The surface that this binder covered was a patch of beta strands, flanked by loops and a short stretch of helix, on a Lon N-terminal domain-containing protein from Myxococcota. The binder was a miniprotein of 64 residues with three helices.

The target had this sequence: MSESRRKTSLEEALDAIPVFPLPQVVLFPEALLPLHIFEPRYRAMIRDCLDTHGAIAIAQLMNGEDEWGQPAFHSVCGGGVILEHHPLPDGRSNIVVLGRARLRLVELPPDDPERFPYRRAKATVLEPLDVSVPETERTALVATASMFSNEVRIHDASFVFQVPASLPAGQLADVCAGQLVVDPTMRQAILEELDPRERVQMVTSQLAIQHGAMLKDDVSRVLN

The starting design had this one: SREELEEYFAWVERFIEGLPEELQPSARSRLEFAKREAYRLLDEMGEEAVPEILIEMSAILYPF

Here is the predicted structure of the unmutated complex.
């Protein structure tokens, strides 16, 4: 029931999904994103979502403007559903968005700002490719993520990274990208990659680079 | 305001308590980091920056 309703809610929204552009945020499938909603236009957006399909696109802002002079966002983004909504005084709220799918967006022209003070897009669900991931490559990702996490723990003893051992490799790559990849440009590139084997390789490589950078930068971080 | 940050983080803590137990340690680790960063920024920038601080915390808290 709940899972079927959430899939139906996203599918119902595809013709005009509300877009929440955010700096440096990339929503992967199955990830949980807590947000505080305070701006009037996003208060209106959340109200409209809750009255209808409950679906939202989380799109990372990019440099430049769209064809209507609004700040541009990446056209490949995470589509999700509002999993939890906690209203606050004055119309503010706290929400949790559950990522459900990768989307390609085509922004709709601005409409009446009194009715739609937020941006909307036509969306297509981007399905992951059916590509197998060799076990050696999955193992390399796990090992590299562990090595990087251990290095982070030297600098922050409270740091914890854990992932279910049974995750399919593509989902494992998404979890590692969301939790461990620091560069939001790289997180965006990983989101855009539909081939799960390529995602595993991209994440493994990026974590190795980050691990090496931490080793070289130990003196610099200590001094800062 | 500082109270807004405290209320937000308290709500996130409650949400984490409802997650499957195997997910809670990672989520708490990210929350503690986000809290340290938020209060550092608040001390540095003042209470007028709380909306911007909350936006930045979204990037840190995702994905738990």
């Amino acid at each position: 029931m709940s899972e079927s309703r959430r899939k139906t809610s996203l599918e119902e929204a595809l013709d005009a999904i509300p877009v929440f552009p955010l700096p440096q945020v990339v929503l992967f499938p199955e990830a949980l994103l807590p947000l505080h909603i305070f701006e009037p236009r996003y208060r209106a957006m959340i109200r409209d979502c809750l009255d209808t399909h409950g679906a939202i696109a989380i799109a990372q802002l990019m440099n430049g403007e769209d064809e209507w002079g609004q700040p541009a966002f990446h056209s490949v983004c995470g589509g999700g559903v509002i999993l939890e909504h906690h209203p606050l005084p004055d119309g503010r709220s706290n929400i949790v968005v559950l990522g459900r799918a990768r989307l390609r967006l085509v922004e709709l022209p601005p409409d009446d700002p009194e009715r739609f003070p937020y941006r909307r897009a036509k969306a297509t669900v981007l399905e992951p490719l059916d590509v197998s991931v060799p076990e050696t490559e999955r193992t390399a990702l796990v090992a590299t993520a562990s090595m990087f996490s251990n290095e982070v723990r030297i600098h922050d003893a409270s740091f914890v990274f854990q992932v279910p051992a049974s995750l399919p490799a593509g989902q494992l790559a998404d979890v590692c990208a969301g939790q461990l990849v620091v560069d939001p440009t790289m997180r965006q590139a990983i989101l855009e990659e539909l081939d799960p084997r390529e995602r595993v390789q991209m994440v493994t490589s990026q974590l190795a680079i980050q691990h090496g950078a931490m080793l070289k930068d130990d003196v610099s971080r200590v001094l800062n | 305001s500082r109270e807004e940050l405290e209320e937000y983080f308290a709500w996130v803590e409650r949400f984490i308590e409802g997650l499957p137990e195997e997910l809670q340690p990672s989520a708490r680790s990210r929350l503690e980091f986000a809290k340290r960063e938020a209060y550092r920024l608040l001390d540095e920038m003042g209470e007028e920056a709380v909306p911007e601080i909350l936006i930045e915390m979204s990037a840190i808290l995702y994905p738990f």

Every structure and effect here came from computational prediction, and none was confirmed by experiment. Each mutation was made in the binder, on the running best, and judged against that design.

The first mutant, W11L in helix 1, ranked far lower than the start. The tryptophan had lain across the target's strands, touching P34, H86, N94, I95 and V96. With leucine, the binder could not be placed reliably. Leucine is hydrophobic too, so the likely problem was the loss of a broad, flat ring. W11 stayed.

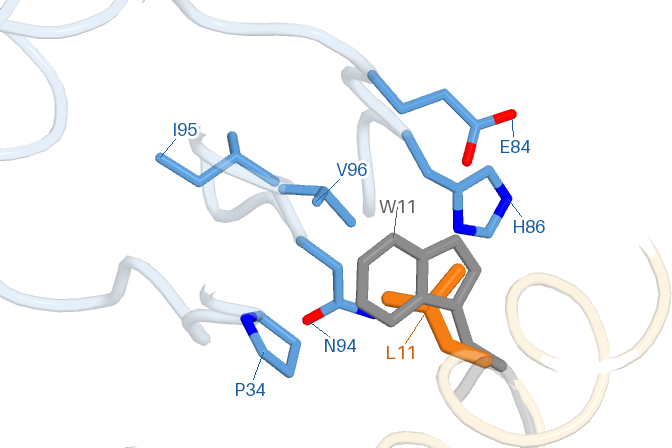
W11L is overlaid on the earlier pose near target P34, H86, N94 and V96, with the old side chain gray, the new one orange and target residues blue. The close-ups each come from a single predicted structure, whose polar contacts are dashed; the description keeps to bonds found in a majority of the models.

Y8V, a turn earlier on that helix, was computed to be unfavorable. The tyrosine had hydrogen-bonded to the backbone of target P34 and rested against H36 and N94, whereas valine reached only H36. Binder E4 picked up contacts with target H36 and R92, but these apparently could not make up for the missing ring, and the mutation was dropped.

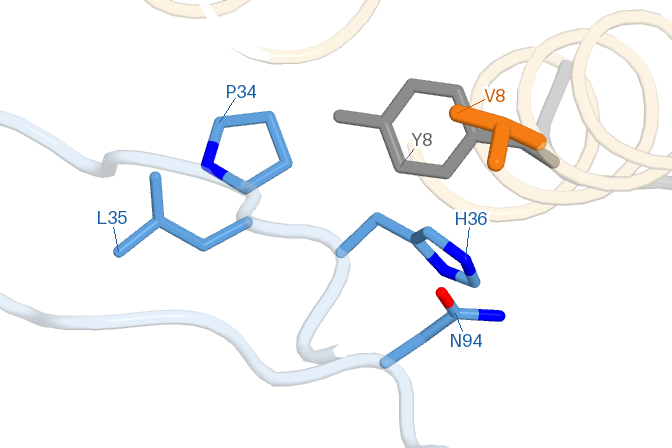
Y8V is shown beside target P34, L35, H36 and N94.

In helix 3, I55H scored about level with the start. Isoleucine had sat against the target's loop residues P23 and F38, while histidine only grazed L22 and F38. Close packing here seemed to contribute little. With nothing gained, I55 remained.

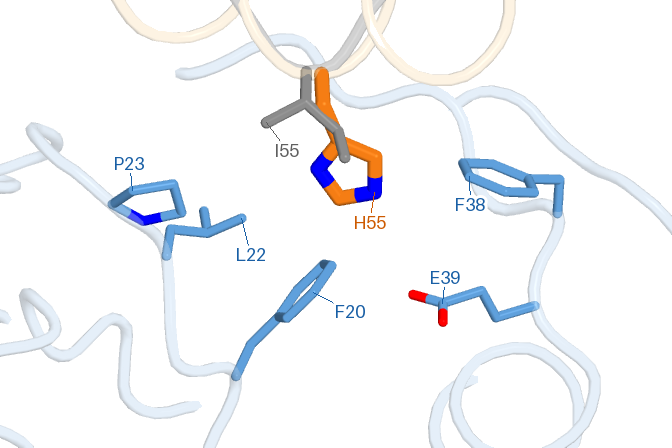
I55H appears with target L22, P23 and F38.

Y62E, in the binder's C-terminal loop, was predicted to be harmful. Tyrosine had hydrogen-bonded to the backbone of target V26 and F28, nestling among those residues, L27, A31, L33 and G178. Glutamate bonded to the backbone of L27 and F28 and made a salt bridge with target R187, but its packing shrank to L27 and L33. Placing a charge in these largely nonpolar surroundings may have cost more than the salt bridge returned, and tyrosine was kept.

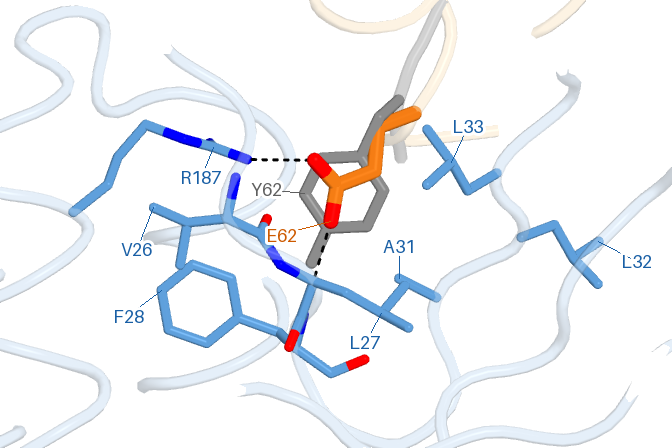
Y62E is drawn among target V26, L27, F28, L33 and R187.

Back in helix 1, F15D scored far below the start. Phenylalanine had covered target L32, E84 and V96, and the mutant yielded no trustworthy bound arrangement. Aspartate would remove that hydrophobic cover and bring a negative charge near E84, either of which could explain the result. The start was still the running best.

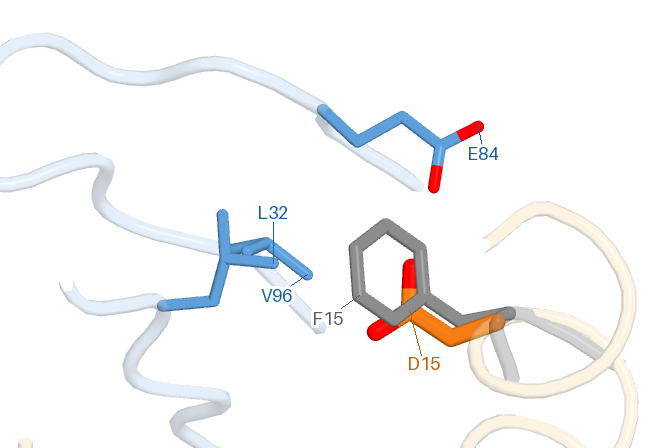
F15D is overlaid on the earlier pose beside target L32, E84 and V96.

S26N, in helix 2, ranked higher. Serine had made a hydrogen bond to the backbone of Q162 in a target loop. Asparagine preserved it while also leaning on F161 and Q162, and binder P25 gained a contact with Q162. The longer polar side chain probably helped by adding packing without giving up the bond. This mutant became the running best.

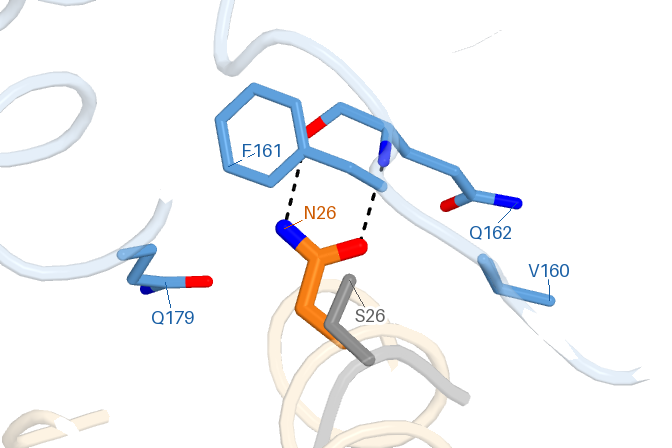
S26N is shown with target V160, F161, Q162 and Q179.

One turn along, S29K was computed to be strongly unfavorable. Serine had sat against target V160 and hydrogen-bonded to its backbone. With lysine, the prediction no longer settled on a dependable complex. The helix presumably ran too close to this loop to admit a long, charged side chain, and S29 was retained.

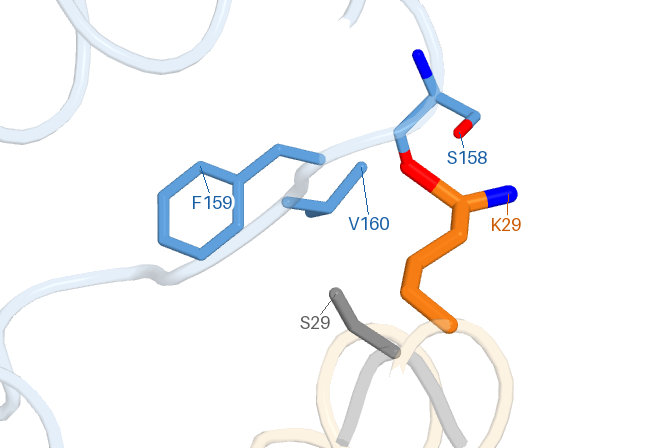
S29K appears beside target S158, F159 and V160.

L54F, in helix 3, was predicted to be helpful. Both leucine and phenylalanine rested on target H36, so the local contacts alone did not explain the gain, although an aromatic ring may fit better against histidine. Elsewhere, binder Y8, F33 and Y62 gained contacts with target L35, L223 and Q179, respectively, suggesting a wider settling of the interface. L54F was carried forward with S26N.

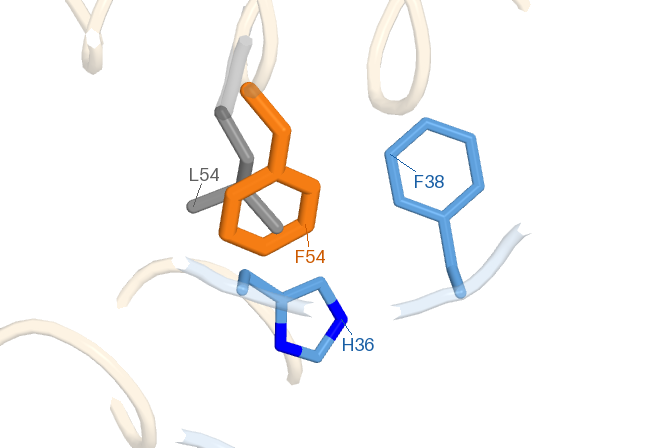
L54F is drawn with target H36 and F38.

Y62I ranked about the same as this running best. By now the tyrosine was modelled against target G178, Q179 and R187, with a hydrogen bond to R187. Isoleucine touched L33 instead. Binder P63 and F64 lost contacts while N26 and S29 gained some, perhaps balancing out. The contrast with glutamate suggested that charge had been more troublesome than loss of the ring. Y62 stayed in place.

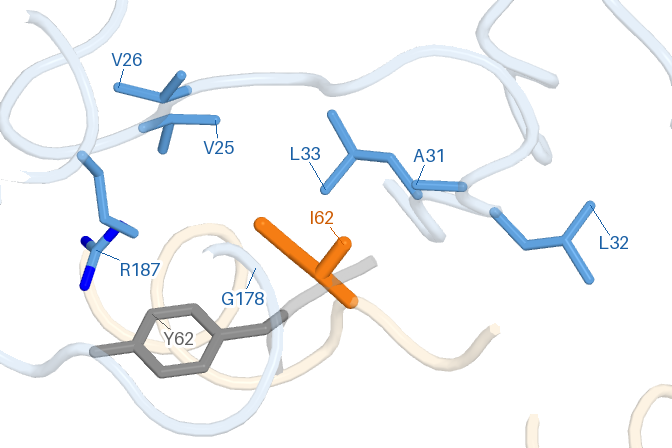
Y62I is shown among target V26, A31, L33, G178 and R187.

The mutant Y8D scored far below the running best. Tyrosine had contacted target L35, H36 and N94 and bonded to the backbone of P34. Aspartate managed only a hydrogen bond to N94, and the binder shifted on the target. As with valine, a short side chain apparently failed to cover the strands, and here the charge probably added a penalty. The mutation was discarded.

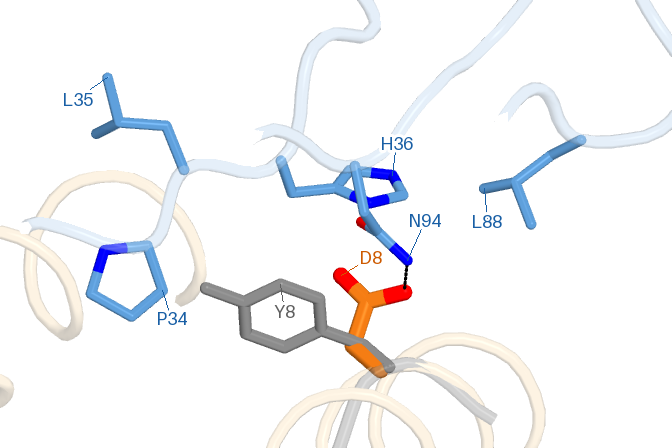
Y8D appears with target P34, L35, H36 and N94.

At the same position, Y8F was predicted to be harmless, with no real gain. Lacking the hydroxyl, phenylalanine lost the hydrogen bond to target P34, yet it lay against P34, L35, H36 and N94. Taken with valine and aspartate, this pointed to the aromatic ring as the important part of the tyrosine. The running best was unchanged.

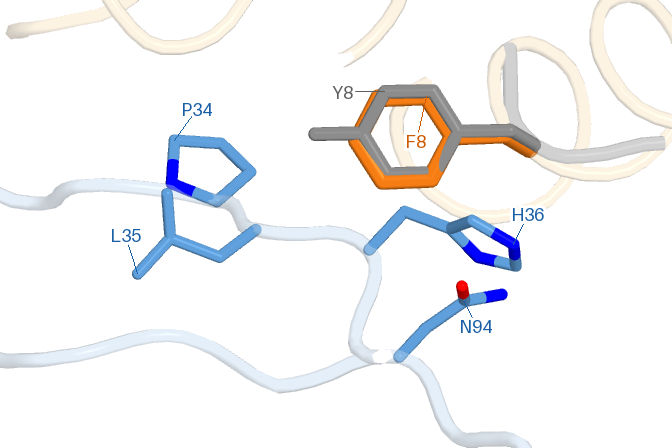
Y8F is drawn beside target P34, L35, H36 and N94.

P63L, in the C-terminal loop, was computed to be favorable. Proline had touched target L27 and A31. Leucine lay against L32 and P34 and formed a main-chain hydrogen bond with L32, replacing one made by binder F64. Binder Y62 also regained its bonds to the backbone of target V26 and F28. Proline has no amide hydrogen and restricts the chain, so replacing it plausibly let the tail pair better with the target strand. The running best now carried S26N/L54F/P63L.

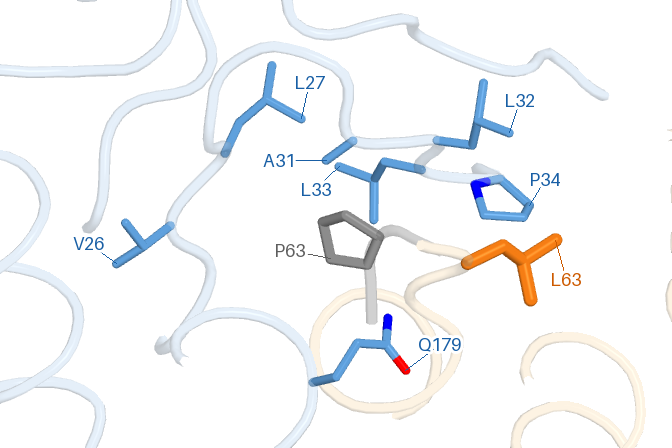
P63L is shown with target L27, A31, L32 and P34.

At the binder's C terminus, F64Q scored on a par with that design. Phenylalanine had contacted target E30, L32 and V175. Glutamine kept E30 and V175 and exchanged L32 for A31 and Q179. The position did not appear to need an aromatic ring, but F64 was left as it was.

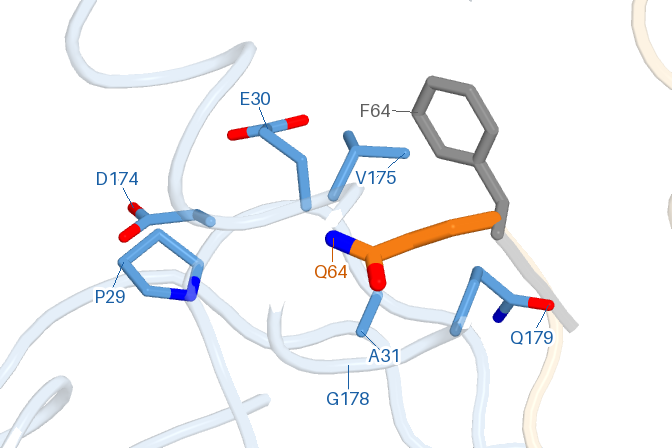
F64Q appears among target E30, A31, V175 and Q179.

Y62H was computed to be neutral. Histidine gave up the tyrosine's bonds to target V26 and F28 and its packing against A31 and G178. It touched L33 instead, while the binder's main chain kept its bond to target Q179. Like isoleucine, it suggested that a mostly uncharged substitute could do without the tyrosine's particular contacts. It was not adopted.

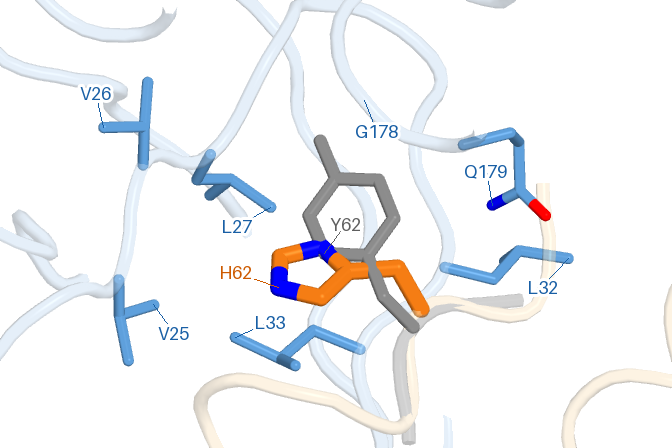
Y62H is drawn with target V26, L33, G178 and Q179.

L63M ranked neither clearly higher nor lower. Methionine retained the main-chain bond with target L32 and the contact with P34, although it no longer packed against L32. That fit the idea that backbone pairing mattered more here than the exact shape of the side chain. Leucine remained.

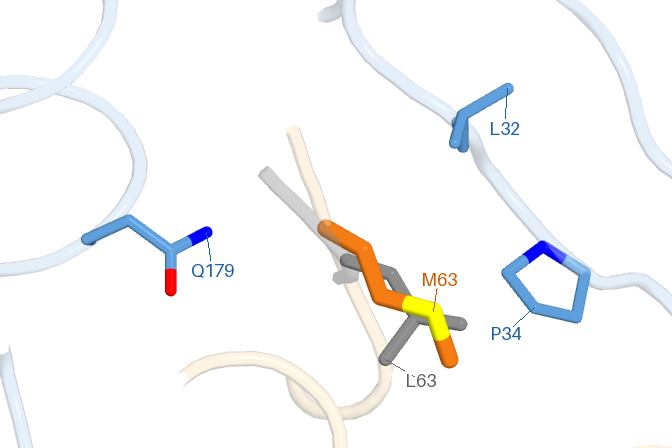
L63M is shown beside target L32, P34 and Q179.

I55L was predicted to be harmless but no improvement. Leucine kept the isoleucine's contact with target P23 and lost the one with F38. As with histidine, looser packing at this spot seemed to cost little, and the running best kept I55.

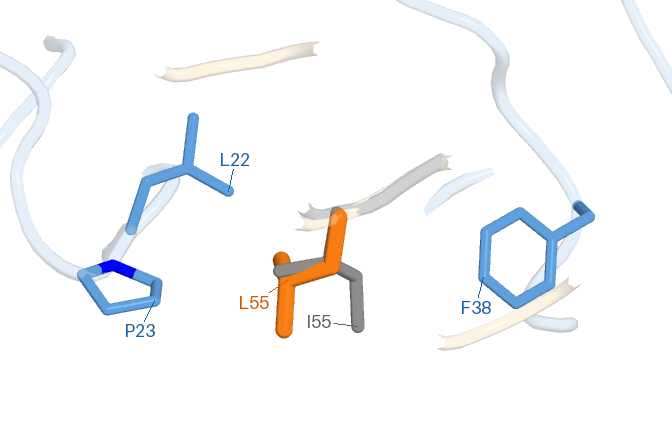
I55L appears with target L22, P23 and F38.

The best design overall was S26N/L54F/P63L, which ranked far higher than the start and had a confidently predicted interface.

Its sequence was: SREELEEYFAWVERFIEGLPEELQPNARSRLEFAKREAYRLLDEMGEEAVPEIFIEMSAILYLF

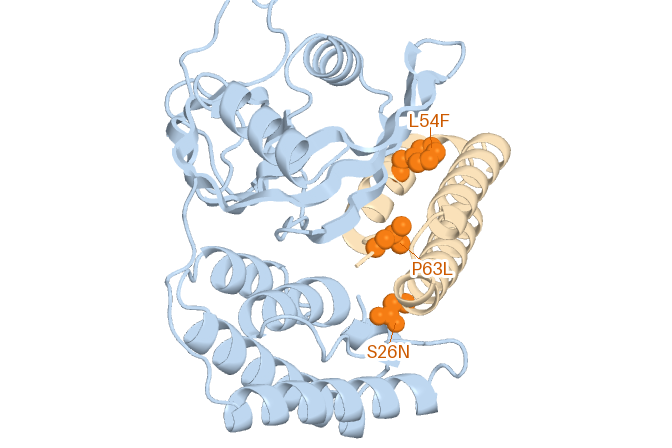
The whole final complex is shown with the target pale blue, the binder pale orange and the side chains of S26N/L54F/P63L as orange spheres.

What the predictions favored against this target was, above all, an aromatic face on binder helix 1, laid over the target strands around L32, P34, H36, N94 and V96. That meant tyrosine or phenylalanine at position 8, tryptophan at 11 and phenylalanine at 15. Against the target loop from V160 to Q162, they favored compact polar side chains able to bond to backbone, with asparagine at binder position 26 and serine at 29. They also preferred phenylalanine at 54, against target H36, and leucine or methionine at 63, where the main chain paired with target L32.

Binder positions 55 and 64 tolerated the substitutions tried, as did 62 apart from glutamate. The things to avoid, by these predictions, were smaller aliphatic side chains at 8 and 11, acidic ones at 8, 15 and 62, lysine at 29 and proline at 63.